# Side-chain replacements in a nanobody designed against a bacterial GAF domain-containing protein

The starting design was a 121-residue nanobody that had no reliably predicted position on its target, a bacterial GAF domain-containing protein. All structures and binding changes described here were computed rather than measured, and reflect a model's assessment of each variant's interface.

Target sequence: MTHALNLTLPLKQDRASKDMLRGLAENFANTVQPEIERALKESRIVHFARVLVIDDKYIQVITEYEGDHQEYTEFFRDKLTPVFAAIFALAEEAPDVNDTNKFWDYAKKHNVHSLGMATDGALDFSGSPAGWLFSAYDHKTVRTLQDALVHAG

Starting nanobody sequence: EVQLVESGGGVVQPGGSLRLSCAASGFTIRDYHMSWVRQAPGKGPEWVSWILGELGLTFYADSVKGRFTISRDNSKNTLYLQMNSLRPEDTALYYCARDKPNRKRREIEYSSQGTLVTVSS

Backbone model:
Amino acid sequence: MTHALNLTLPLKQDRASKDMLRGLAENFANTVQPEIERALKESRIVHFARVLVIDDKYIQVITEYEGDHQEYTEFFRDKLTPVFAAIFALAEEAPDVNDTNKFWDYAKKHNVHSLGMATDGALDFSGSPAGWLFSAYDHKTVRTLQDALVHAG
Amino acid sequence: EVQLVESGGGVVQPGGSLRLSCAASGFTIRDYHMSWVRQAPGKGPEWVSWILGELGLTFYADSVKGRFTISRDNSKNTLYLQMNSLRPEDTALYYCARDKPNRKRREIEYSSQGTLVTVSS
């Protein structure tokens, strides 16, 4: 089953935090992006991922991934601790990234549920049916797709 | 016990340079977001420079960008602020700080006592 994460974090609005946000955005491609890419490649369970800022009010971490929600969230926190530390420094009321339980609670609180209903039996963070996520490849796993592409070439 | 001890302040002519140091004890500086903050007479605190934990990204207020450089030496557990092309408006009490997490606004958890930087012609 494939899951949609949309972690949407409200950003601090004081001048220092806005300056820091601009600095993070300007340096993202050279510093943060390679670290994220490395961790996602190592996982082999992420289909797509992106990070975006909306009106300097929200920062979003959006991923389509496989497996258990909490295990996924904790894996990427552990692999990308410095990146989440940077994001959480800019976000309102974000916990210490090293506090595993508070990290998980914060991620659950700020995960935005998709409209519609999952068609593959996927469940959200609360164990209810997940929102709609369309898959052009019938929710096949990253590994299944990668194996198929190797054999097709 | 967490302690931050700064040094390096003083009087300098406009266009001059100073280097501030902030020795940390009781915690590993690399693991925390650290900042330099200044407070001019009669004004509130202004965050002038900021360095993020293990990632080590650096940020600056527009008023100091291009003139100030934050850095750290993890082996000495020490934070630095190199201040170049100093102007009279840079005159302030400068202190280093460890940011407090889990707040709606940027707040300081621990700070040094501060060192006065005076830029006068």

Residues are numbered sequentially along each chain, without an antibody numbering scheme. Each candidate was made from the incumbent, the best design up to that point, and compared with it.

1. Our model estimated that E54V and P101W together diminished binding. The first replacement removed a negative charge from the binder's second complementarity-determining region (CDR2), and the second exchanged a rigid proline in CDR3 for a large aromatic residue. Neither design could be placed on the target with confidence, so contacts offered no explanation, and the starting design remained the incumbent.

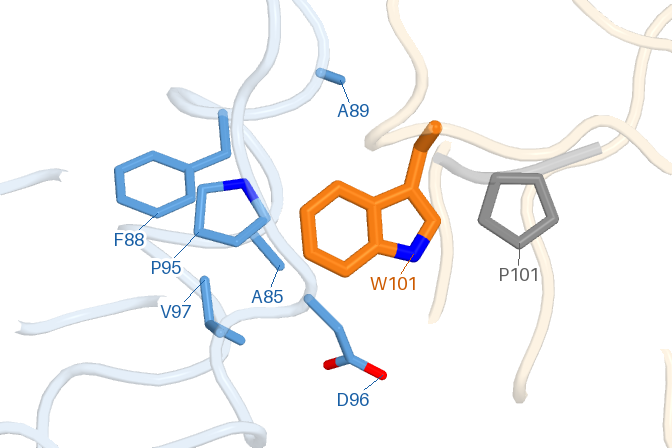
Replacement P101W near target A85, F88, A89 and P95, with the old binder laid onto the new pose, the old side chain in gray, the new one in orange and target residues in blue. These views use one predicted model apiece and draw its polar contacts as dashes; the discussion ignores those that don't recur across predictions.

2. Predicted affinity after W50I and N102R stood below that of the incumbent. The pair reduced the bulk at the edge of CDR2 and added a positive charge to an already basic CDR3. The binder still lacked a dependable pose, and the loss could not be assigned to either replacement. This candidate was set aside.

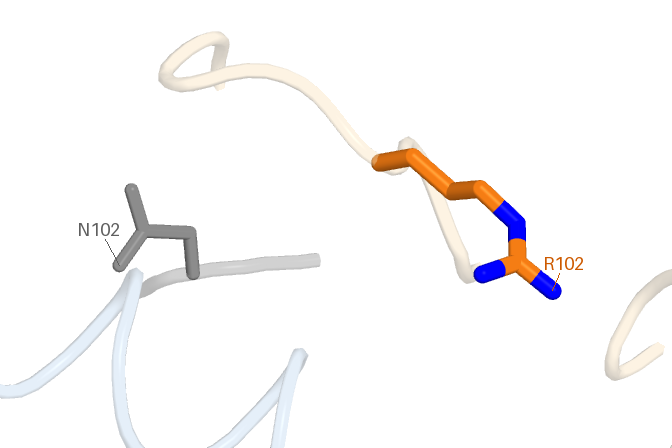
Replacement N102R, with the old binder laid onto the new pose and no target residue near enough to be drawn.

3. Carrying P101N, the binder formed a modelled interaction with the target that was far stronger than that of the incumbent. A well-defined pose emerged, in which the backbone of binder N101 hydrogen-bonded to target K12. Proline restricts the backbone and lacks an amide hydrogen, so its removal may have let CDR3 adopt a suitable shape, while asparagine supplied a compact polar side chain. This candidate became the incumbent.

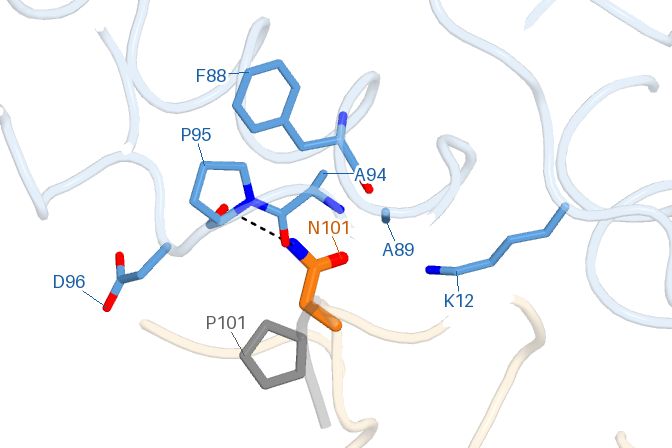
Replacement P101N beside target K12, F88, A89 and A94.

4. Predicted binding to the target under T58N was impaired. Binder T58, at the end of CDR2, had only grazed target N27, and the asparagine found no lasting contact. Elsewhere, binder W50 lost its packing against target D19, and binder R106 lost its hydrogen bond to target S17. The branched threonine may have mattered chiefly by supporting the local strand, and it was retained.

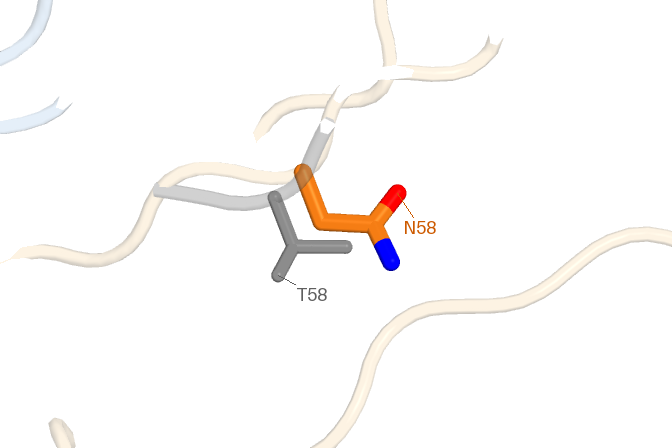
Replacement T58N, with no target residue near enough to be drawn.

5. With N102H and R106H, both in CDR3, computed binding weakened sharply. Binder N102 had only brushed target E93 and A94, but binder R106 had been extensively engaged. It lay against target A16 and M20, hydrogen-bonded to S17 and the backbone of A89, and used its own backbone to bond with D14. The candidate had no reliable pose and was discarded. Loss of the arginine's reach was a plausible cause, although the paired replacement could not establish this.

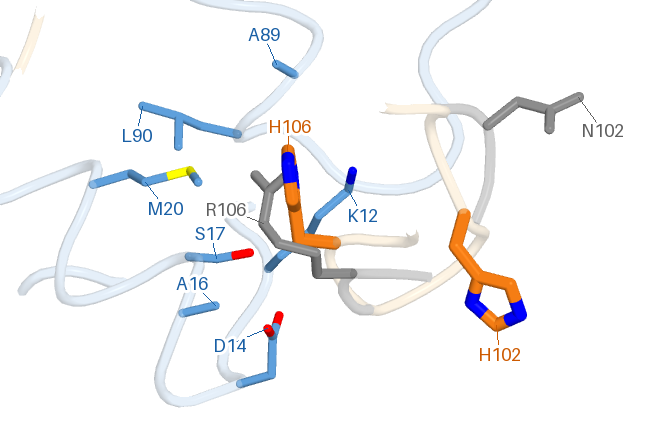
Replacements R106H and N102H, shown with target K12, D14, A16, S17, M20 and A89.

6. Judged against the incumbent, N101M conferred greatly diminished binding in the prediction. The binder lost its defined pose, including the bond between its residue 101 and target K12. Methionine offers the same backbone groups as asparagine, so the earlier gain was unlikely to have come from proline removal alone. The size or polarity of asparagine appeared to matter, and N101 stayed.

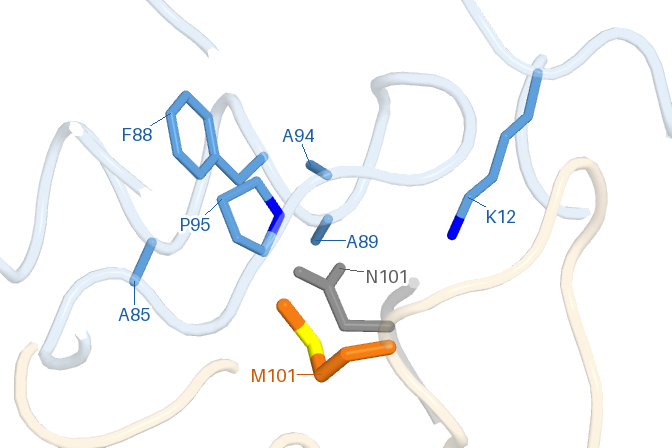
Replacement N101M among target K12, A85, F88, A89 and A94.

7. Our model estimated that N101V with N102Y diminished binding severely. The two binder asparagines had provided the backbone bond to target K12 and light contact with target E93 and A94, whereas the candidate could not be positioned reliably. A branched hydrophobic residue followed by a bulky aromatic one may have disfavored the loop's bound shape, though their effects were not separated. Neither was kept.

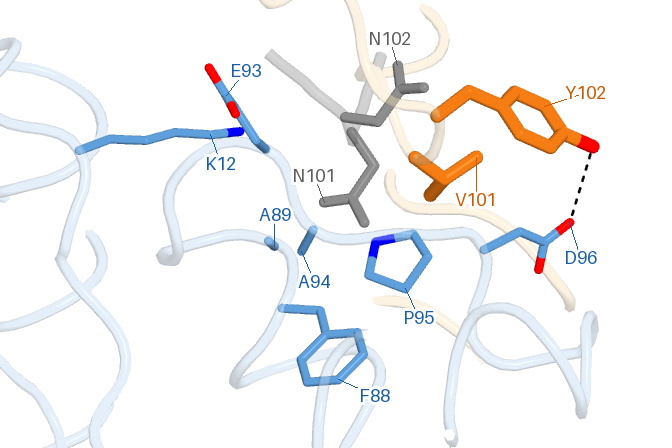
Replacements N101V and N102Y near target K12, F88, E93 and A94.

8. Expected affinity after K104I stood far below that of the incumbent. Binder K104, in CDR3, had rested against target E93, and with isoleucine no convincing pose remained. A flexible, positively charged lysine suits a target loop bearing both E92 and E93, whereas isoleucine offers those acids no polar partner. That mismatch probably contributed to the loss, and K104 was retained.

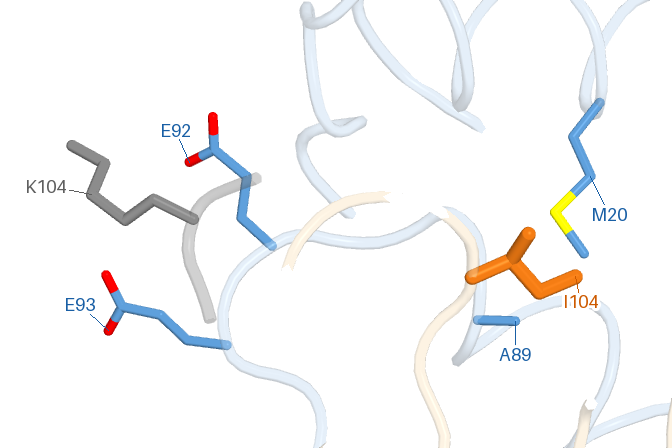
Replacement K104I, laid onto the earlier design's pose, with target M20, A89, E92 and E93.

9. Carrying L52A, the binder was predicted to interact with the target far more weakly than the incumbent did. Binder L52, in CDR2, had packed against target M20 and A86, bridging two helical segments. Alanine is probably too short to span that nonpolar surface, and the candidate had no settled placement. The leucine stayed.

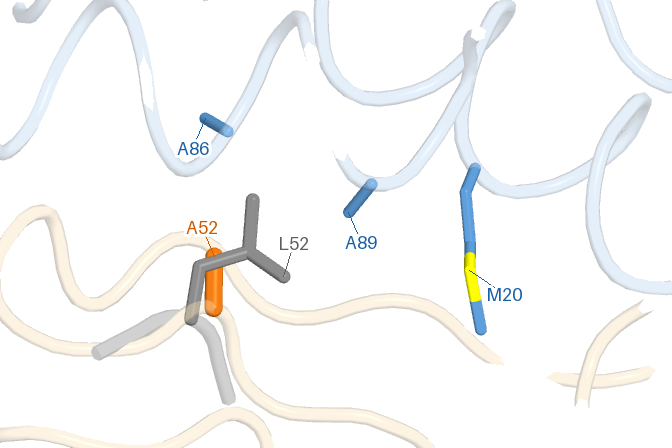
Replacement L52A with target M20, A86 and A89.

10. Modelled binding under R106V was severely impaired. The pose became uncertain, showing that replacement of this arginine alone was enough to unsettle it. Valine can neither reproduce the side-chain hydrogen bonds to target S17 and A89 nor reach as far along target A16 and M20. Those contacts apparently outweighed any repulsion between the arginine and nearby target K12, and binder R106 was kept.

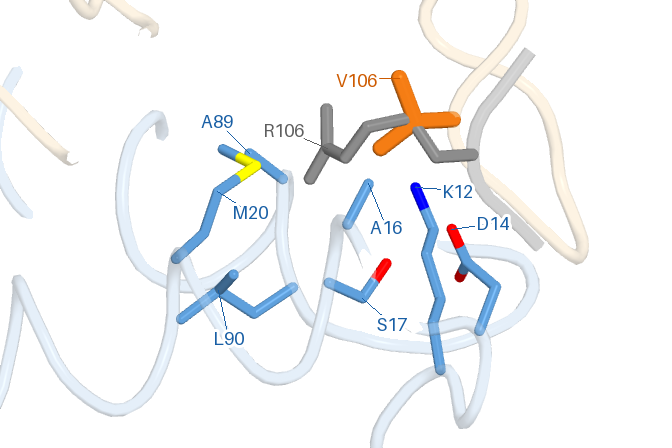
Replacement R106V beside target K12, D14, A16, S17, M20 and A89.

11. With R103A, predicted binding improved. Binder residue 103 made a backbone-to-backbone hydrogen bond with target E93 both before and after, so that contact did not require the arginine side chain. Binder N102 now packed against target E93, although binder R106 lost its bond to target S17. Removing one charge from a crowded basic stretch may have helped CDR3 settle against the target loop. This candidate became the incumbent, carrying P101N and R103A.

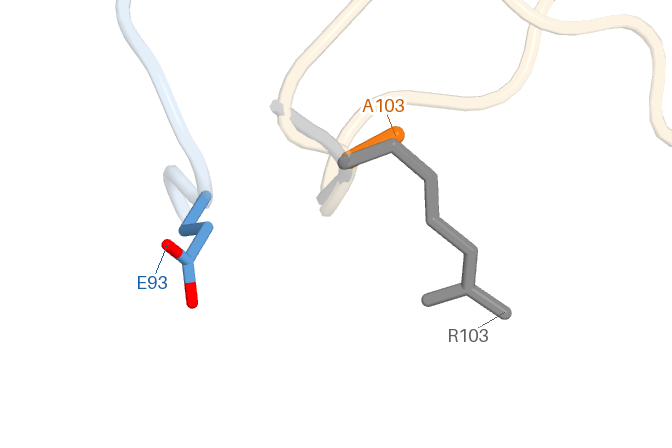
Replacement R103A next to target E93.

12. Judged against the incumbent, D31K and W50I together conferred improved binding in the model. In CDR1, binder D31 had made no persistent contact, and the lysine only skimmed target N98. Binder W50 had covered target A16, D19 and M20, whereas isoleucine packed against M20 alone. Around it, binder W47 gained contact with target M20, binder L52 shifted from M20 to target A89, and binder R106 regained its bond to target S17. Binder H33 lost its packing and hydrogen bond with target A85. The smaller residue may have allowed a better fit around the methionine, but this comparison could not apportion the credit. Both replacements were carried forward.

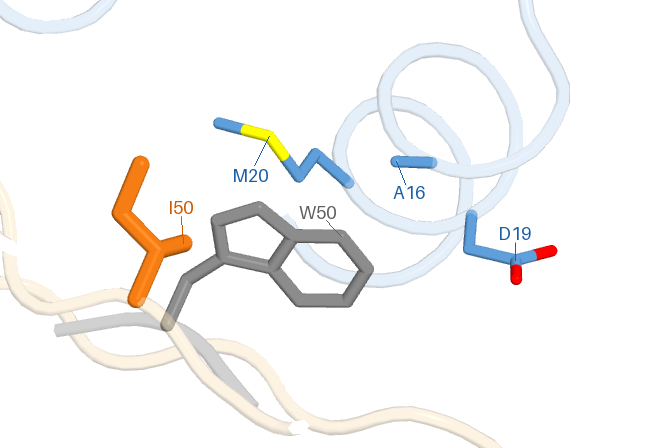
Replacement W50I with target A16, D19 and M20.

13. Our model estimated that I50W, which restored the tryptophan while keeping binder K31, diminished binding. Where isoleucine had packed against target M20, the larger ring made only glancing contact. Binder H33 recovered its interactions with target A85, but binder L52 lost target A89, and binder R106 lost target A16 and S17. This reversal isolated position 50 and favored isoleucine in this background, perhaps because tryptophan crowded its neighbors. The contribution of K31 remained unresolved, and the incumbent stood.

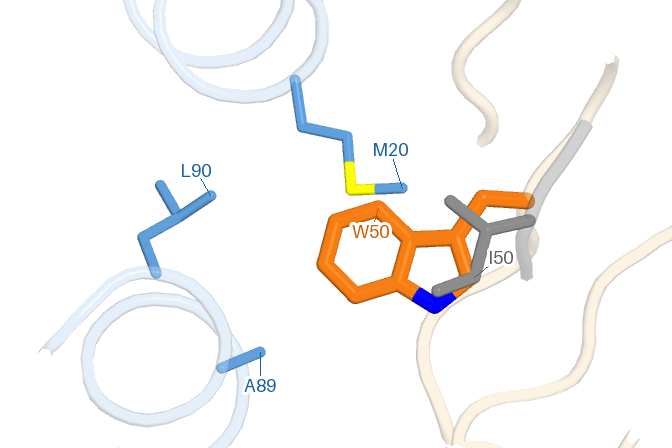
Replacement I50W with target M20, A89 and L90.

14. Computed affinity after R106G fell far below that of the incumbent. Glycine removed the side chain that had linked target A16, S17 and M20 with A89, and it probably loosened CDR3 as well. As with valine, no trustworthy pose was found, which suggested that the position depended on arginine's combination of length and hydrogen-bond donors. The replacement was rejected.

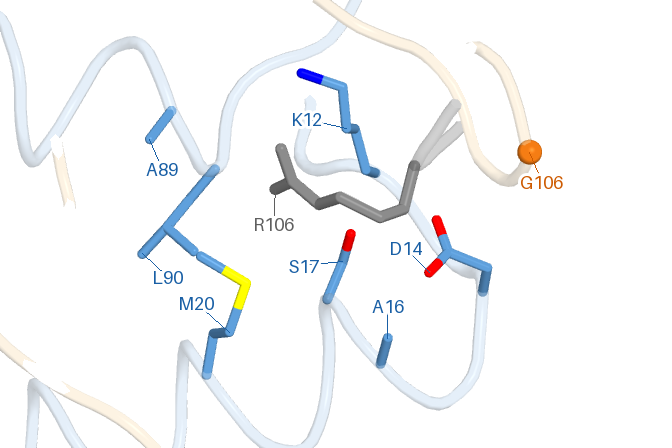
Replacement R106G, laid onto the earlier design's pose, with target K12, D14, A16, S17, M20 and A89.

15. Carrying N101W, the binder formed a predicted interaction far weaker than that of the incumbent. By this stage binder N101 hydrogen-bonded to the backbone of target F88 and A94, in addition to its own backbone bond with target K12. Tryptophan is much larger and cannot mimic the paired donor and acceptor of an amide, and the candidate's placement was unresolved. Together with the methionine result, this pointed to a need for a small polar side chain, and N101 was retained.

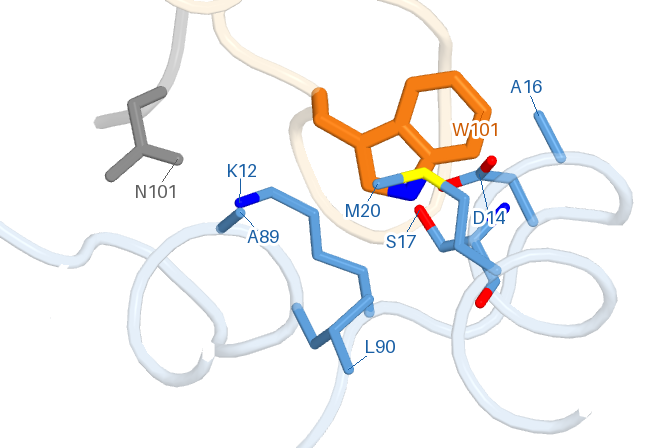
Replacement N101W, laid onto the earlier design's pose, with target K12, D14, M20, A89 and L90.

16. Expected binding to the target under R105Y was impaired. Both residues at this CDR3 position lay against target D14, but with tyrosine, binder K104 lost its packing against target E93. Arginine's positive charge probably complemented the aspartate better than a neutral ring did, although no salt bridge had been seen there. Binder R105 stayed.

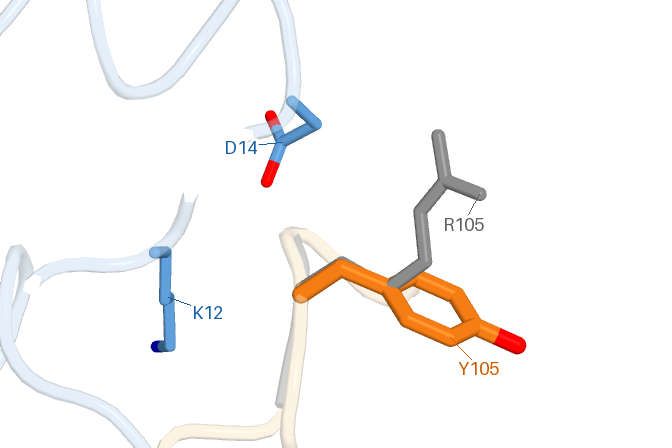
Replacement R105Y beside target K12 and D14.

17. With F59L, in the strand following CDR2, modelled binding improved. Phenylalanine had contacted target M20, G23 and L24; leucine kept the first two, while binder L57 took up L24. Binder H33 regained its packing and hydrogen bond with target A85. In exchange, binder L52 lost contact with target A89, binder N101 its bond to target A94, and binder K104 its packing against target E93. The smaller hydrophobic residue may have let its neighbors sit more comfortably on the target helices, though the mixed changes did not fully explain the gain. The replacement was kept.

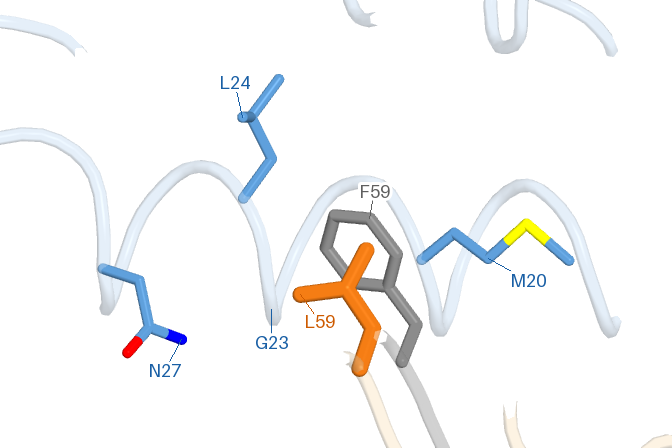
Replacement F59L with target M20, G23, L24 and N27.

The best design overall was candidate 17, which carried D31K, W50I, F59L, P101N and R103A. It was predicted to bind far better than the starting design, and its interface was modelled with confidence.

Final nanobody sequence: EVQLVESGGGVVQPGGSLRLSCAASGFTIRKYHMSWVRQAPGKGPEWVSIILGELGLTLYADSVKGRFTISRDNSKNTLYLQMNSLRPEDTALYYCARDKNNAKRREIEYSSQGTLVTVSS

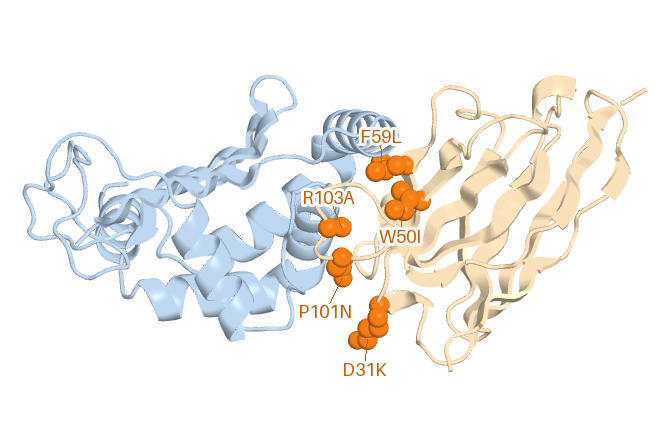
The whole final complex, with the target in pale blue, the binder in pale orange and the side chains that differ from the start as orange spheres.

Taken together, the predictions favored a binder that covered the target's helices with nonpolar side chains and met the adjoining loops with polar ones. Target M20 lay at the center, surrounded by binder W47, I50, L59 and R106. Binder L57 extended the patch to target L24, N27 and T31, while binder H33, L52, E54 and L55 covered target P82, A85, A86 and A89. Medium-sized aliphatic residues suited this surface: isoleucine at binder position 50 and leucine at 59 were preferred to aromatic rings, and leucine at 52 to alanine. At the rim, binder D62 and K65 formed salt bridges with target R22 and E26, respectively, although neither position was varied.

In the binder's CDR3, the predictions favored a compact amide at 101 and arginine at 106, with basic residues at 104 and 105 facing the target's acids. In the final complex, binder K104 formed a salt bridge with target E92, and binder R105 rested against target D14. Binder positions 102 and 103 paired through their backbones with target A94 and E93, and alanine served better than arginine at 103. The binder changes to avoid, on these predictions, were proline or large hydrophobic residues at 101, uncharged replacements at 104 to 106, truncation of L52, asparagine in place of T58, and a return to aromatic bulk at 50 or 59.